# Reading the interface between a minibinder and a Sulfuracidifex cupin

The target was a cupin type-2 domain-containing protein from Sulfuracidifex, and the binder a helical minibinder of 63 residues.

Target sequence: MEFFKATVDSVQREEVKIGDTKDTFIQWLVTKAQGSESYALRRFTMKPGGVITCHNHKYVETVYLLQGKLEVSVGNQKLQMEKDSYVFINKFVPHELKNIGNEEVVFLCVISYEDDMKIKALDKCPED

Starting design: SEEELVLATLEAMQKGEFSKKERKAFLEKAIKEGNYSPETKKQFQGMLDFANMGIVDQYFKNQ

Folding the sequences together gives this model.
Amino acid sequence: MEFFKATVDSVQREEVKIGDTKDTFIQWLVTKAQGSESYALRRFTMKPGGVITCHNHKYVETVYLLQGKLEVSVGNQKLQMEKDSYVFINKFVPHELKNIGNEEVVFLCVISYEDDMKIKALDKCPED
Amino acid sequence: SEEELVLATLEAMQKGEFSKKERKAFLEKAIKEGNYSPETKKQFQGMLDFANMGIVDQYFKNQ
Repeated sequence: MEFFKATVDSVQREEVKIGDTKDTFIQWLVTKAQGSESYALRRFTMKPGGVITCHNHKYVETVYLLQGKLEVSVGNQKLQMEKDSYVFINKFVPHELKNIGNEEVVFLCVISYEDDMKIKALDKCPED
Repeated sequence: SEEELVLATLEAMQKGEFSKKERKAFLEKAIKEGNYSPETKKQFQGMLDFANMGIVDQYFKNQ
């Protein structure tokens, strides 16, 4: 198979269960299943008040915001994300994502494949 | 054709038409026992590899 083309309408949304994560859903768009050996492309949707609670992992990740108001806690900083902004999160850096607006947040997420894909839930992200 | 089966399997996975257990069982049987080309078995192996990663939800469900 030389390529794979699809639309998100046909992709099942799965609820994210990291720690105390709530009102957050993931769609797996491109993975090893399509033949991607180095990375995965994921699409997240978050209802107002949704949160992906603090966690870290060995794999690196980039978040690209498509819609809504997203606050990203990364390391000991809080970033206010707007449409078409993006953030790269390096290996093992603690991070937490919150929908701080009144509309649905939508973002794309690219992750690397590593030899350890475990996600470690953390009680809280560092504060400055 | 084999390519049509691969595409139908991918679409079923993305639509959530397989349980995780049913998907794993189908793929393992297709790879081990199926009379498919090496390329088709490689594509099924990619699907199985993703299914076995469990990277988002499986690690924390039993805590």

Nobody measured binding here: every structure and outcome came from computational prediction.

From the binder's first helix, Leu10 lay against target Met1, Phe4, Ala33 and Gln34, while Gln14 hydrogen-bonded to the target backbone. From the third helix, Met47 and Phe50 met target Ala33. Phe50 also joined Ile55 and Val56 of the fourth helix around target Trp28. This design served as the first lead.

## 1. Glycine 16 to leucine

Binder Gly16, in a loop, only grazed target Gln12. Predicted affinity after the mutation turned out lower, and the starting design stayed. The variant had no reliable pose. Glycine can adopt backbone angles that leucine cannot, which this loop may have needed.

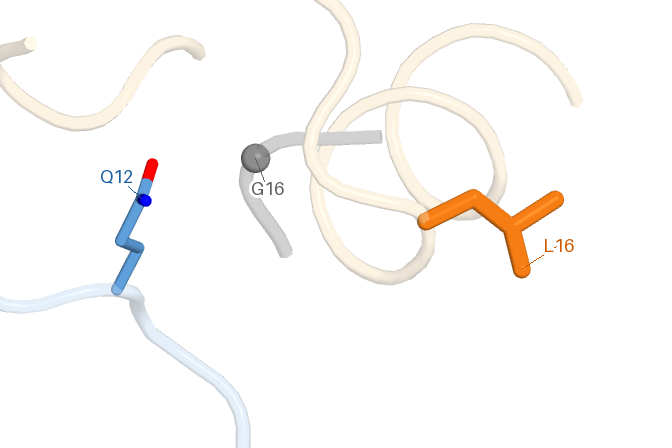
Glycine 16 to leucine near target Gln12, overlaid on the earlier pose, with the old side chain gray, the new one orange and target residues blue. These views use one predicted model apiece and draw its polar contacts as dashes; a bond that most other predictions lack is treated as absent in the text.

## 2. Leucine 10 to tyrosine, phenylalanine 50 to serine, tyrosine 59 to glutamate

Binder Leu10 and Phe50 flanked target Ala33, while binder Tyr59 brushed target Ile119. With these mutations in place, the binder was predicted to underperform the current lead. No dependable pose emerged. Crowding at position 10 or lost aromatic packing at 50 could explain this, but the effects were inseparable.

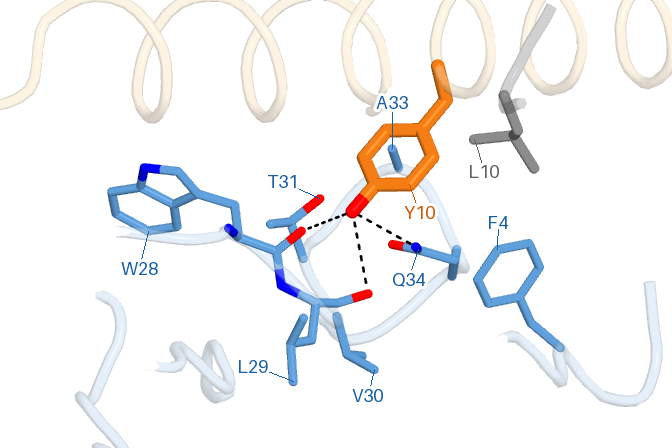
Leucine 10 to tyrosine among target Phe4, Trp28, Ala33 and Gln34.

## 3. Glutamate 11 to glutamine, asparagine 35 to aspartate

Neither binder residue, in the first helix and a loop respectively, touched the target steadily. The variant probably bound about equally well in the model and was not kept. Both replacements also stayed clear, which likely explained the tolerance, although binder Leu7 picked up target Phe4.

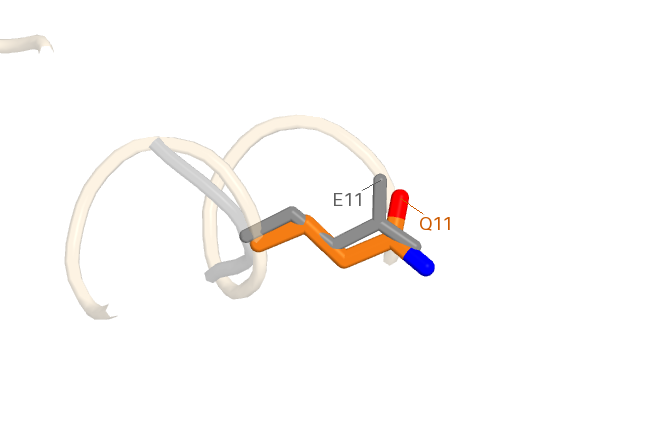
Glutamate 11 to glutamine, with no target residue close enough to draw.

## 4. Glutamate 3 to arginine

Binder Glu3, early in the first helix, had no lasting target contact. On this prediction, arginine would make binding weaker, so the lead stood. The pose was uncertain, and contacts offered no explanation. A positive charge near a helix's amino terminus opposes its dipole, which might have mattered.

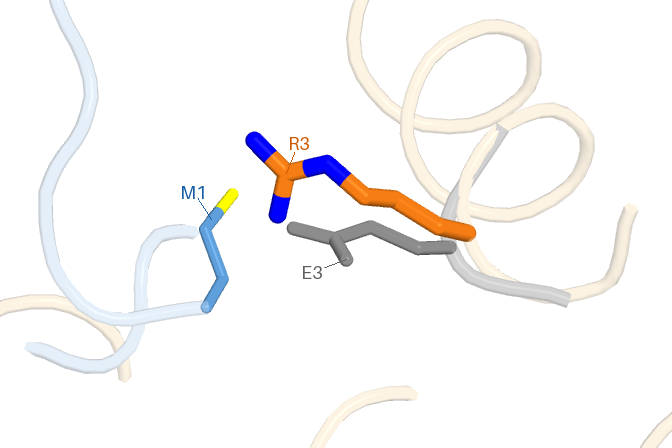
Glutamate 3 to arginine near target Met1, overlaid on the earlier pose.

## 5. Methionine 47 to arginine, valine 56 to isoleucine

Binder Met47 rested on target Ala33, and binder Val56 on target Trp28. The prediction was of a likely poorer binder than the current lead, with no trustworthy pose. Placing a charge against alanine seemed the harsher change, though neither mutation was tested alone.

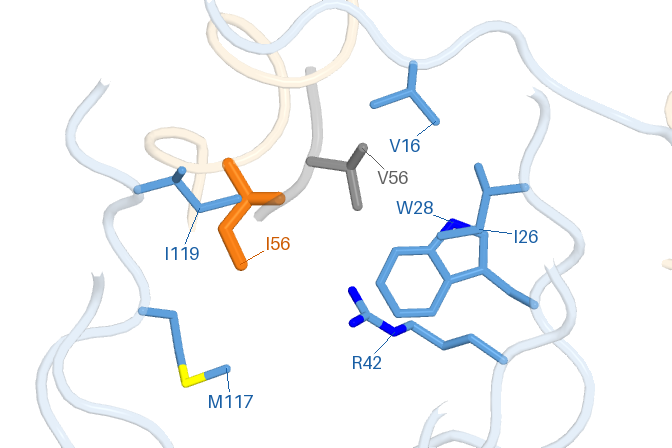
Valine 56 to isoleucine, overlaid on the earlier pose, near target Val16, Ile26, Trp28 and Ile119.

## 6. Glutamate 39 to lysine, glutamine 58 to aspartate, tyrosine 59 to leucine

Binder Glu39 skimmed target Met1. In the fourth helix, Gln58 had no steady partner and Tyr59 hardly reached target Ile119. Together the mutations seemed to help predicted binding, and all three entered the lead.

Lys39 remained peripheral, but Asp58 met target Lys118 and hydrogen-bonded to the Ile119 backbone. Leu59 nestled against target Ile18, Trp28 and Ile119 and formed a backbone hydrogen bond with Lys17. Binder Ile55 gained a backbone bond to target Met117, and binder Phe60 reached target Ile26, while Leu7 and Val56 each lost a contact. A better-seated fourth helix was the likely benefit.

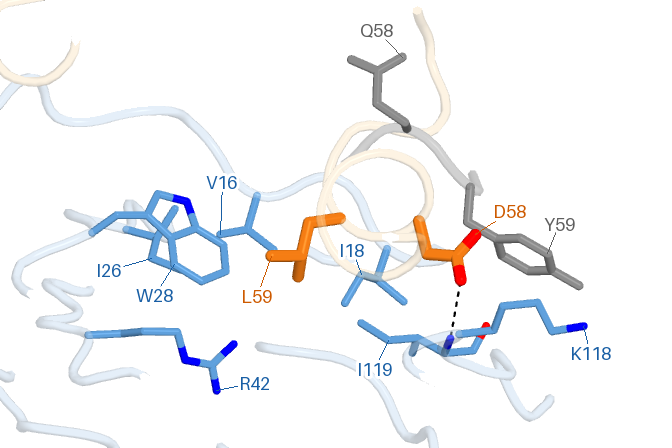
Tyrosine 59 to leucine and glutamine 58 to aspartate, with the old binder overlaid on the new pose, near target Ile18, Trp28, Lys118 and Ile119.

## 7. Lysine 15 to methionine, glycine 46 to asparagine

Binder Lys15 leaned on target Ser10, and Gly46, in the third helix, lightly touched target Lys32 and Ala33. Predicted affinity turned out far lower, and the pair was dropped. No convincing pose remained. Possibly position 46 had no room for a side chain.

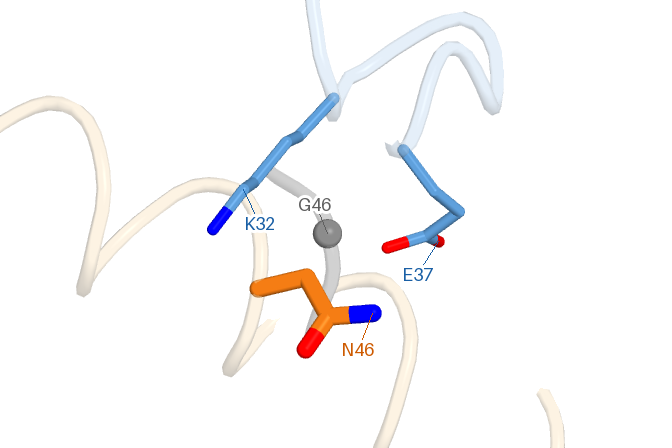
Glycine 46 to asparagine near target Lys32 and Glu37.

## 8. Glycine 54 to leucine, leucine 59 to glutamine

Binder Gly54 just reached target Met117, while Leu59 occupied the patch of target Ile18, Trp28 and Ile119. With both mutations, the modelled binder appeared to fall short of the current lead. The pose shifted: Leu54 took up target Trp28, binder Ile55 lost it, and Gln59 held nothing steadily. Polar glutamine probably suited the greasy patch poorly, though bulk at 54 may have contributed.

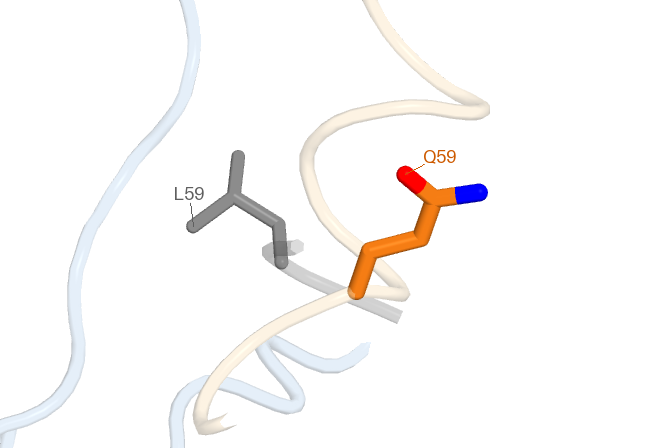
Leucine 59 to glutamine, with the old binder overlaid on the new pose and no target residue close enough to draw.

## 9. Glycine 54 to alanine

Binder Gly54 began the fourth helix, at the edge of target Met117. The alanine variant probably bound better, by prediction, and became the current lead. Ala54 contacted target Lys118, and binder Met53 packed against target Met117. A methyl group likely added packing and steadied the helix without demanding much space.

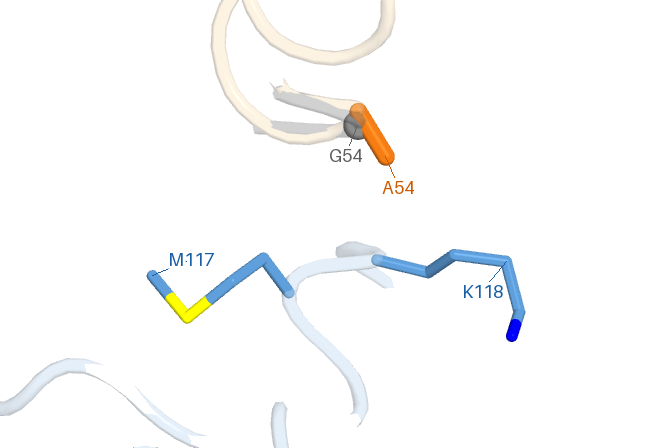
Glycine 54 to alanine beside target Met117 and Lys118.

## 10. Leucine 10 to glutamine, leucine 59 to phenylalanine

Binder Leu10 covered target Met1, Phe4, Ala33 and Gln34. Leu59 lay on target Trp28 and Ile119, with backbone bonds to Lys17 and Ile18. On this prediction, the pair would weaken binding, and it was set aside.

Gln10 kept target Met1 and Phe4 but traded its other packing for a hydrogen bond to the Ala33 backbone. Phe59 reached further, to target Val16, Ile26 and Phe44, yet binder Ile55 lost its backbone bond to target Met117. The larger ring may have displaced the helix, or glutamine may have been too polar.

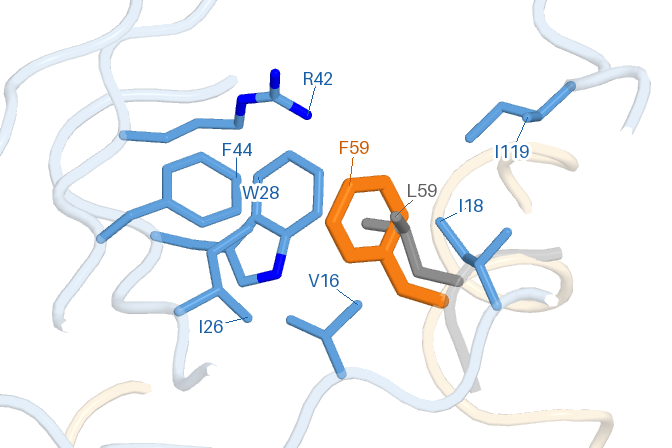
Leucine 59 to phenylalanine among target Val16, Ile18, Ile26, Trp28, Phe44 and Ile119.

## 11. Leucine 10 to arginine, methionine 47 to arginine, phenylalanine 60 to isoleucine

Binder Leu10 and Met47 shared target Ala33, while Phe60 spanned target Glu14, Glu15, Val16 and Ile26. This was predicted to be a far poorer binder than the current lead, and it had no credible pose. Two arginines converging on a largely nonpolar surface were plausible culprits.

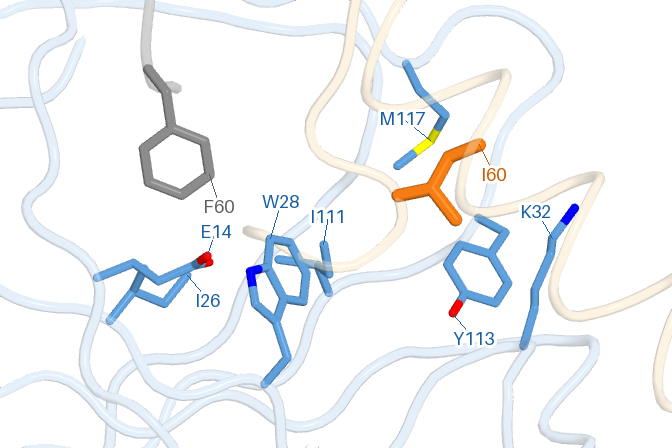
Phenylalanine 60 to isoleucine, overlaid on the earlier pose, with target Glu14, Ile26 and Trp28 among the residues drawn.

## 12. Alanine 51 to leucine, methionine 53 to aspartate

Binder Ala51 had no steady target contact, and Met53, in a loop, lay against target Lys32, Tyr113 and Met117. The mutations seemed to help computed binding and were carried forward. Asp53 formed a salt bridge with target Lys32 and retained Met117, while binder Lys15 slipped from target Ser10. Charge pairing was the likely gain, although Leu51, still off the interface, could have helped the fold.

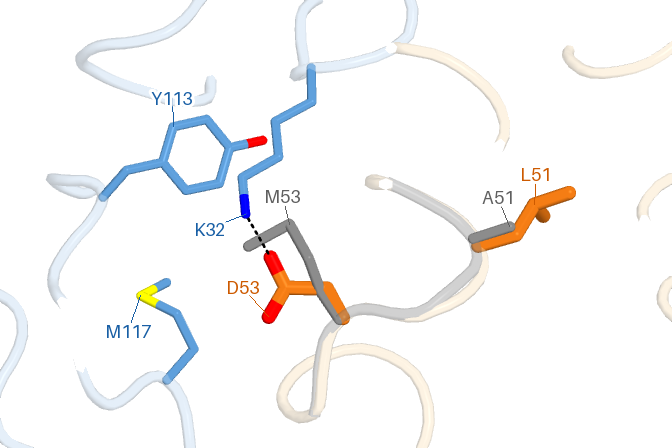
Methionine 53 to aspartate and alanine 51 to leucine, with target Lys32, Tyr113 and Met117.

## 13. Glutamine 14 to proline, glutamine 43 to aspartate

Binder Gln14 touched target Phe4 and Val11 and hydrogen-bonded to the backbones of Gln12, Trp28 and Leu29. Binder Gln43 rested on target Met1. Predicted affinity turned out far lower, leaving the lead unchanged. No pose could be trusted. Proline cannot donate hydrogen bonds and disrupts helices, so it probably dismantled this network.

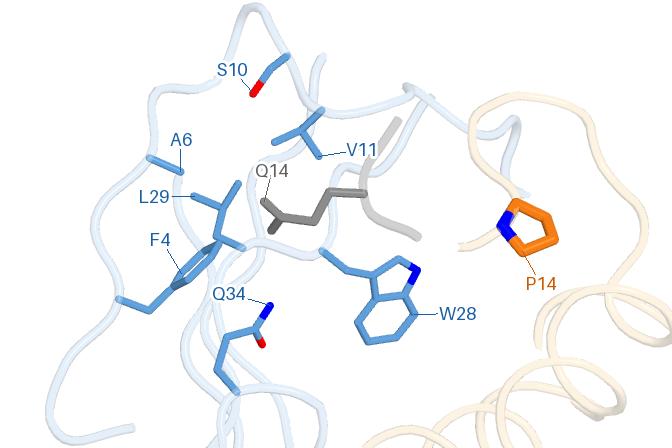
Glutamine 14 to proline, overlaid on the earlier pose, near target Phe4, Val11, Trp28 and Leu29.

## 14. Phenylalanine 60 to glutamate

Binder Phe60 lay across target Glu14, Glu15, Val16 and Ile26. With glutamate in place, the binder was predicted to roughly match the current lead, which was retained. Glu60 lost that packing and approached the like charge of target Glu14, and binder Leu59 lost its backbone bond to target Ile18. The contacts did not explain the tolerance, but the ring was apparently dispensable.

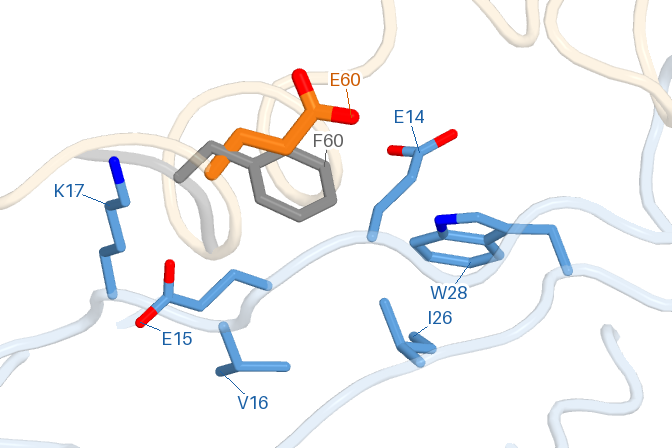
Phenylalanine 60 to glutamate near target Glu14, Glu15, Val16 and Ile26.

## 15. Valine 56 to tyrosine

In the current lead, binder Val56 touched target Trp28. The tyrosine variant probably bound about equally in the model and was not adopted. Tyr56 kept Trp28 and hydrogen-bonded to target Glu14, while binder Leu7 lost target Met1. The new bond may merely have replaced bonds to water.

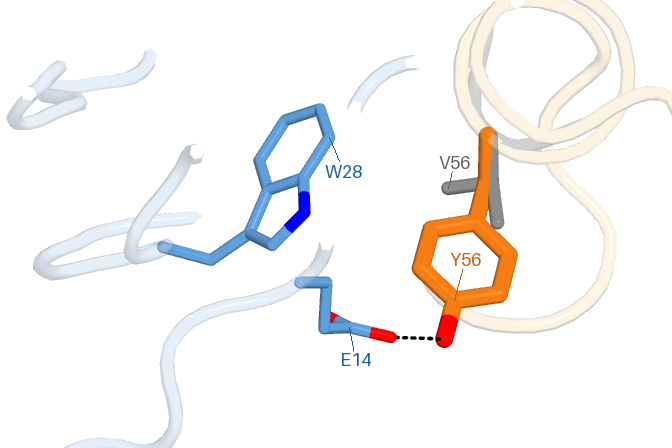
Valine 56 to tyrosine beside target Glu14 and Trp28.

## 16. Lysine 39 to leucine, lysine 42 to methionine, phenylalanine 60 to leucine

In the binder's third helix, Lys39 and Lys42 grazed target Met1 and Glu37 respectively. Phe60 covered target Glu14 to Val16 and Ile26. On this prediction, the trio would make binding much weaker, and it was discarded. The pose was unresolved. Since position 60 had tolerated glutamate, suspicion fell on losing the lysines, which may have complemented the charge of target Glu37.

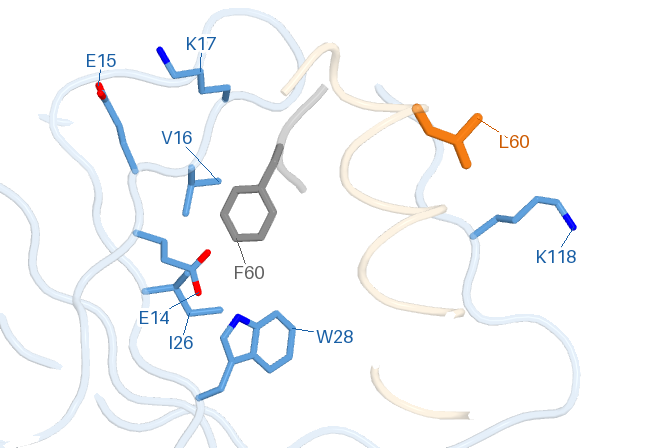
Phenylalanine 60 to leucine, overlaid on the earlier pose, near target Glu14, Val16, Ile26 and Trp28.

## 17. Lysine 15 to leucine, arginine 23 to serine

Binder Lys15 now only brushed target Ser10 and Gln12, and Arg23, in the second helix, had no steady partner. The prediction was of a likely better binder than the current lead, and both mutations were kept.

Leu15 settled against target Ser10, while Ser23 stayed off the interface. Binder Leu59 lost its backbone bond to target Ile18, and binder Phe60 left target Val16. Leucine's packing may have helped, which would fit Asn46 rather than Met15 being the trouble in variant 7, but neither change was isolated.

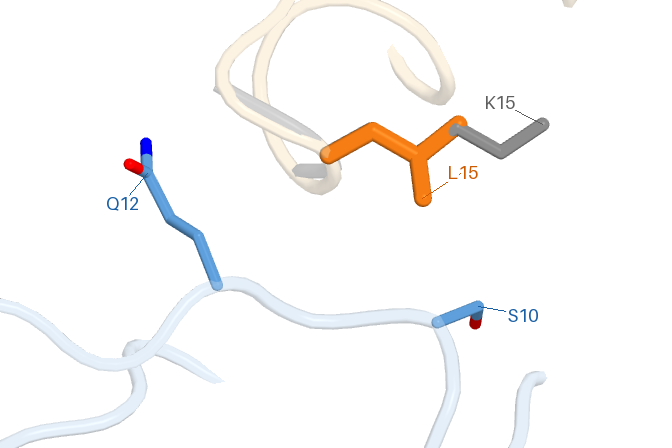
Lysine 15 to leucine beside target Ser10 and Gln12.

## The final design and the target's preferences

Variant 17 was the best overall, with a confidently modelled interface and far better predicted binding than the start. It carried Leu15, Ser23, Lys39, Leu51, Asp53, Ala54, Asp58 and Leu59.

Final design: SEEELVLATLEAMQLGEFSKKESKAFLEKAIKEGNYSPKTKKQFQGMLDFLNDAIVDDLFKNQ

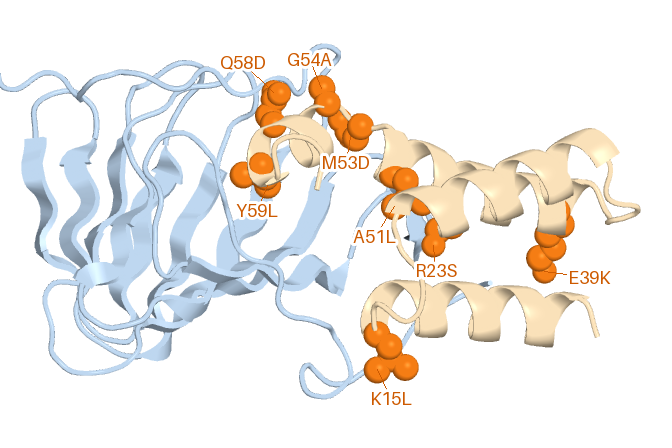
The final complex, with the target pale blue, the binder pale orange and side chains that differ from the start as orange spheres.

The predictions favored two nonpolar contact areas. Binder Leu10, Met47 and Phe50 surrounded target Ala33, while Phe50, Ile55 and Leu59 gathered on target Trp28, with the last two extending to Ile119. Around these they favored specific polar partners: binder Gln14 for the backbone of target Trp28 and Leu29, Asp53 for target Lys32, and Asp58 for the backbone of target Ile119. Small residues suited binder positions 46 and 54, and leucine suited 15, whereas 56 and 60 each tolerated a very different side chain.

The predictions disfavored replacing binder Gly16 with leucine or Glu3 with arginine. On the less certain evidence of combined mutations, they also argued against proline at 14, removing the lysines at 39 and 42, and putting polar, charged or larger side chains into the nonpolar sites at 10, 47, 50 and 59.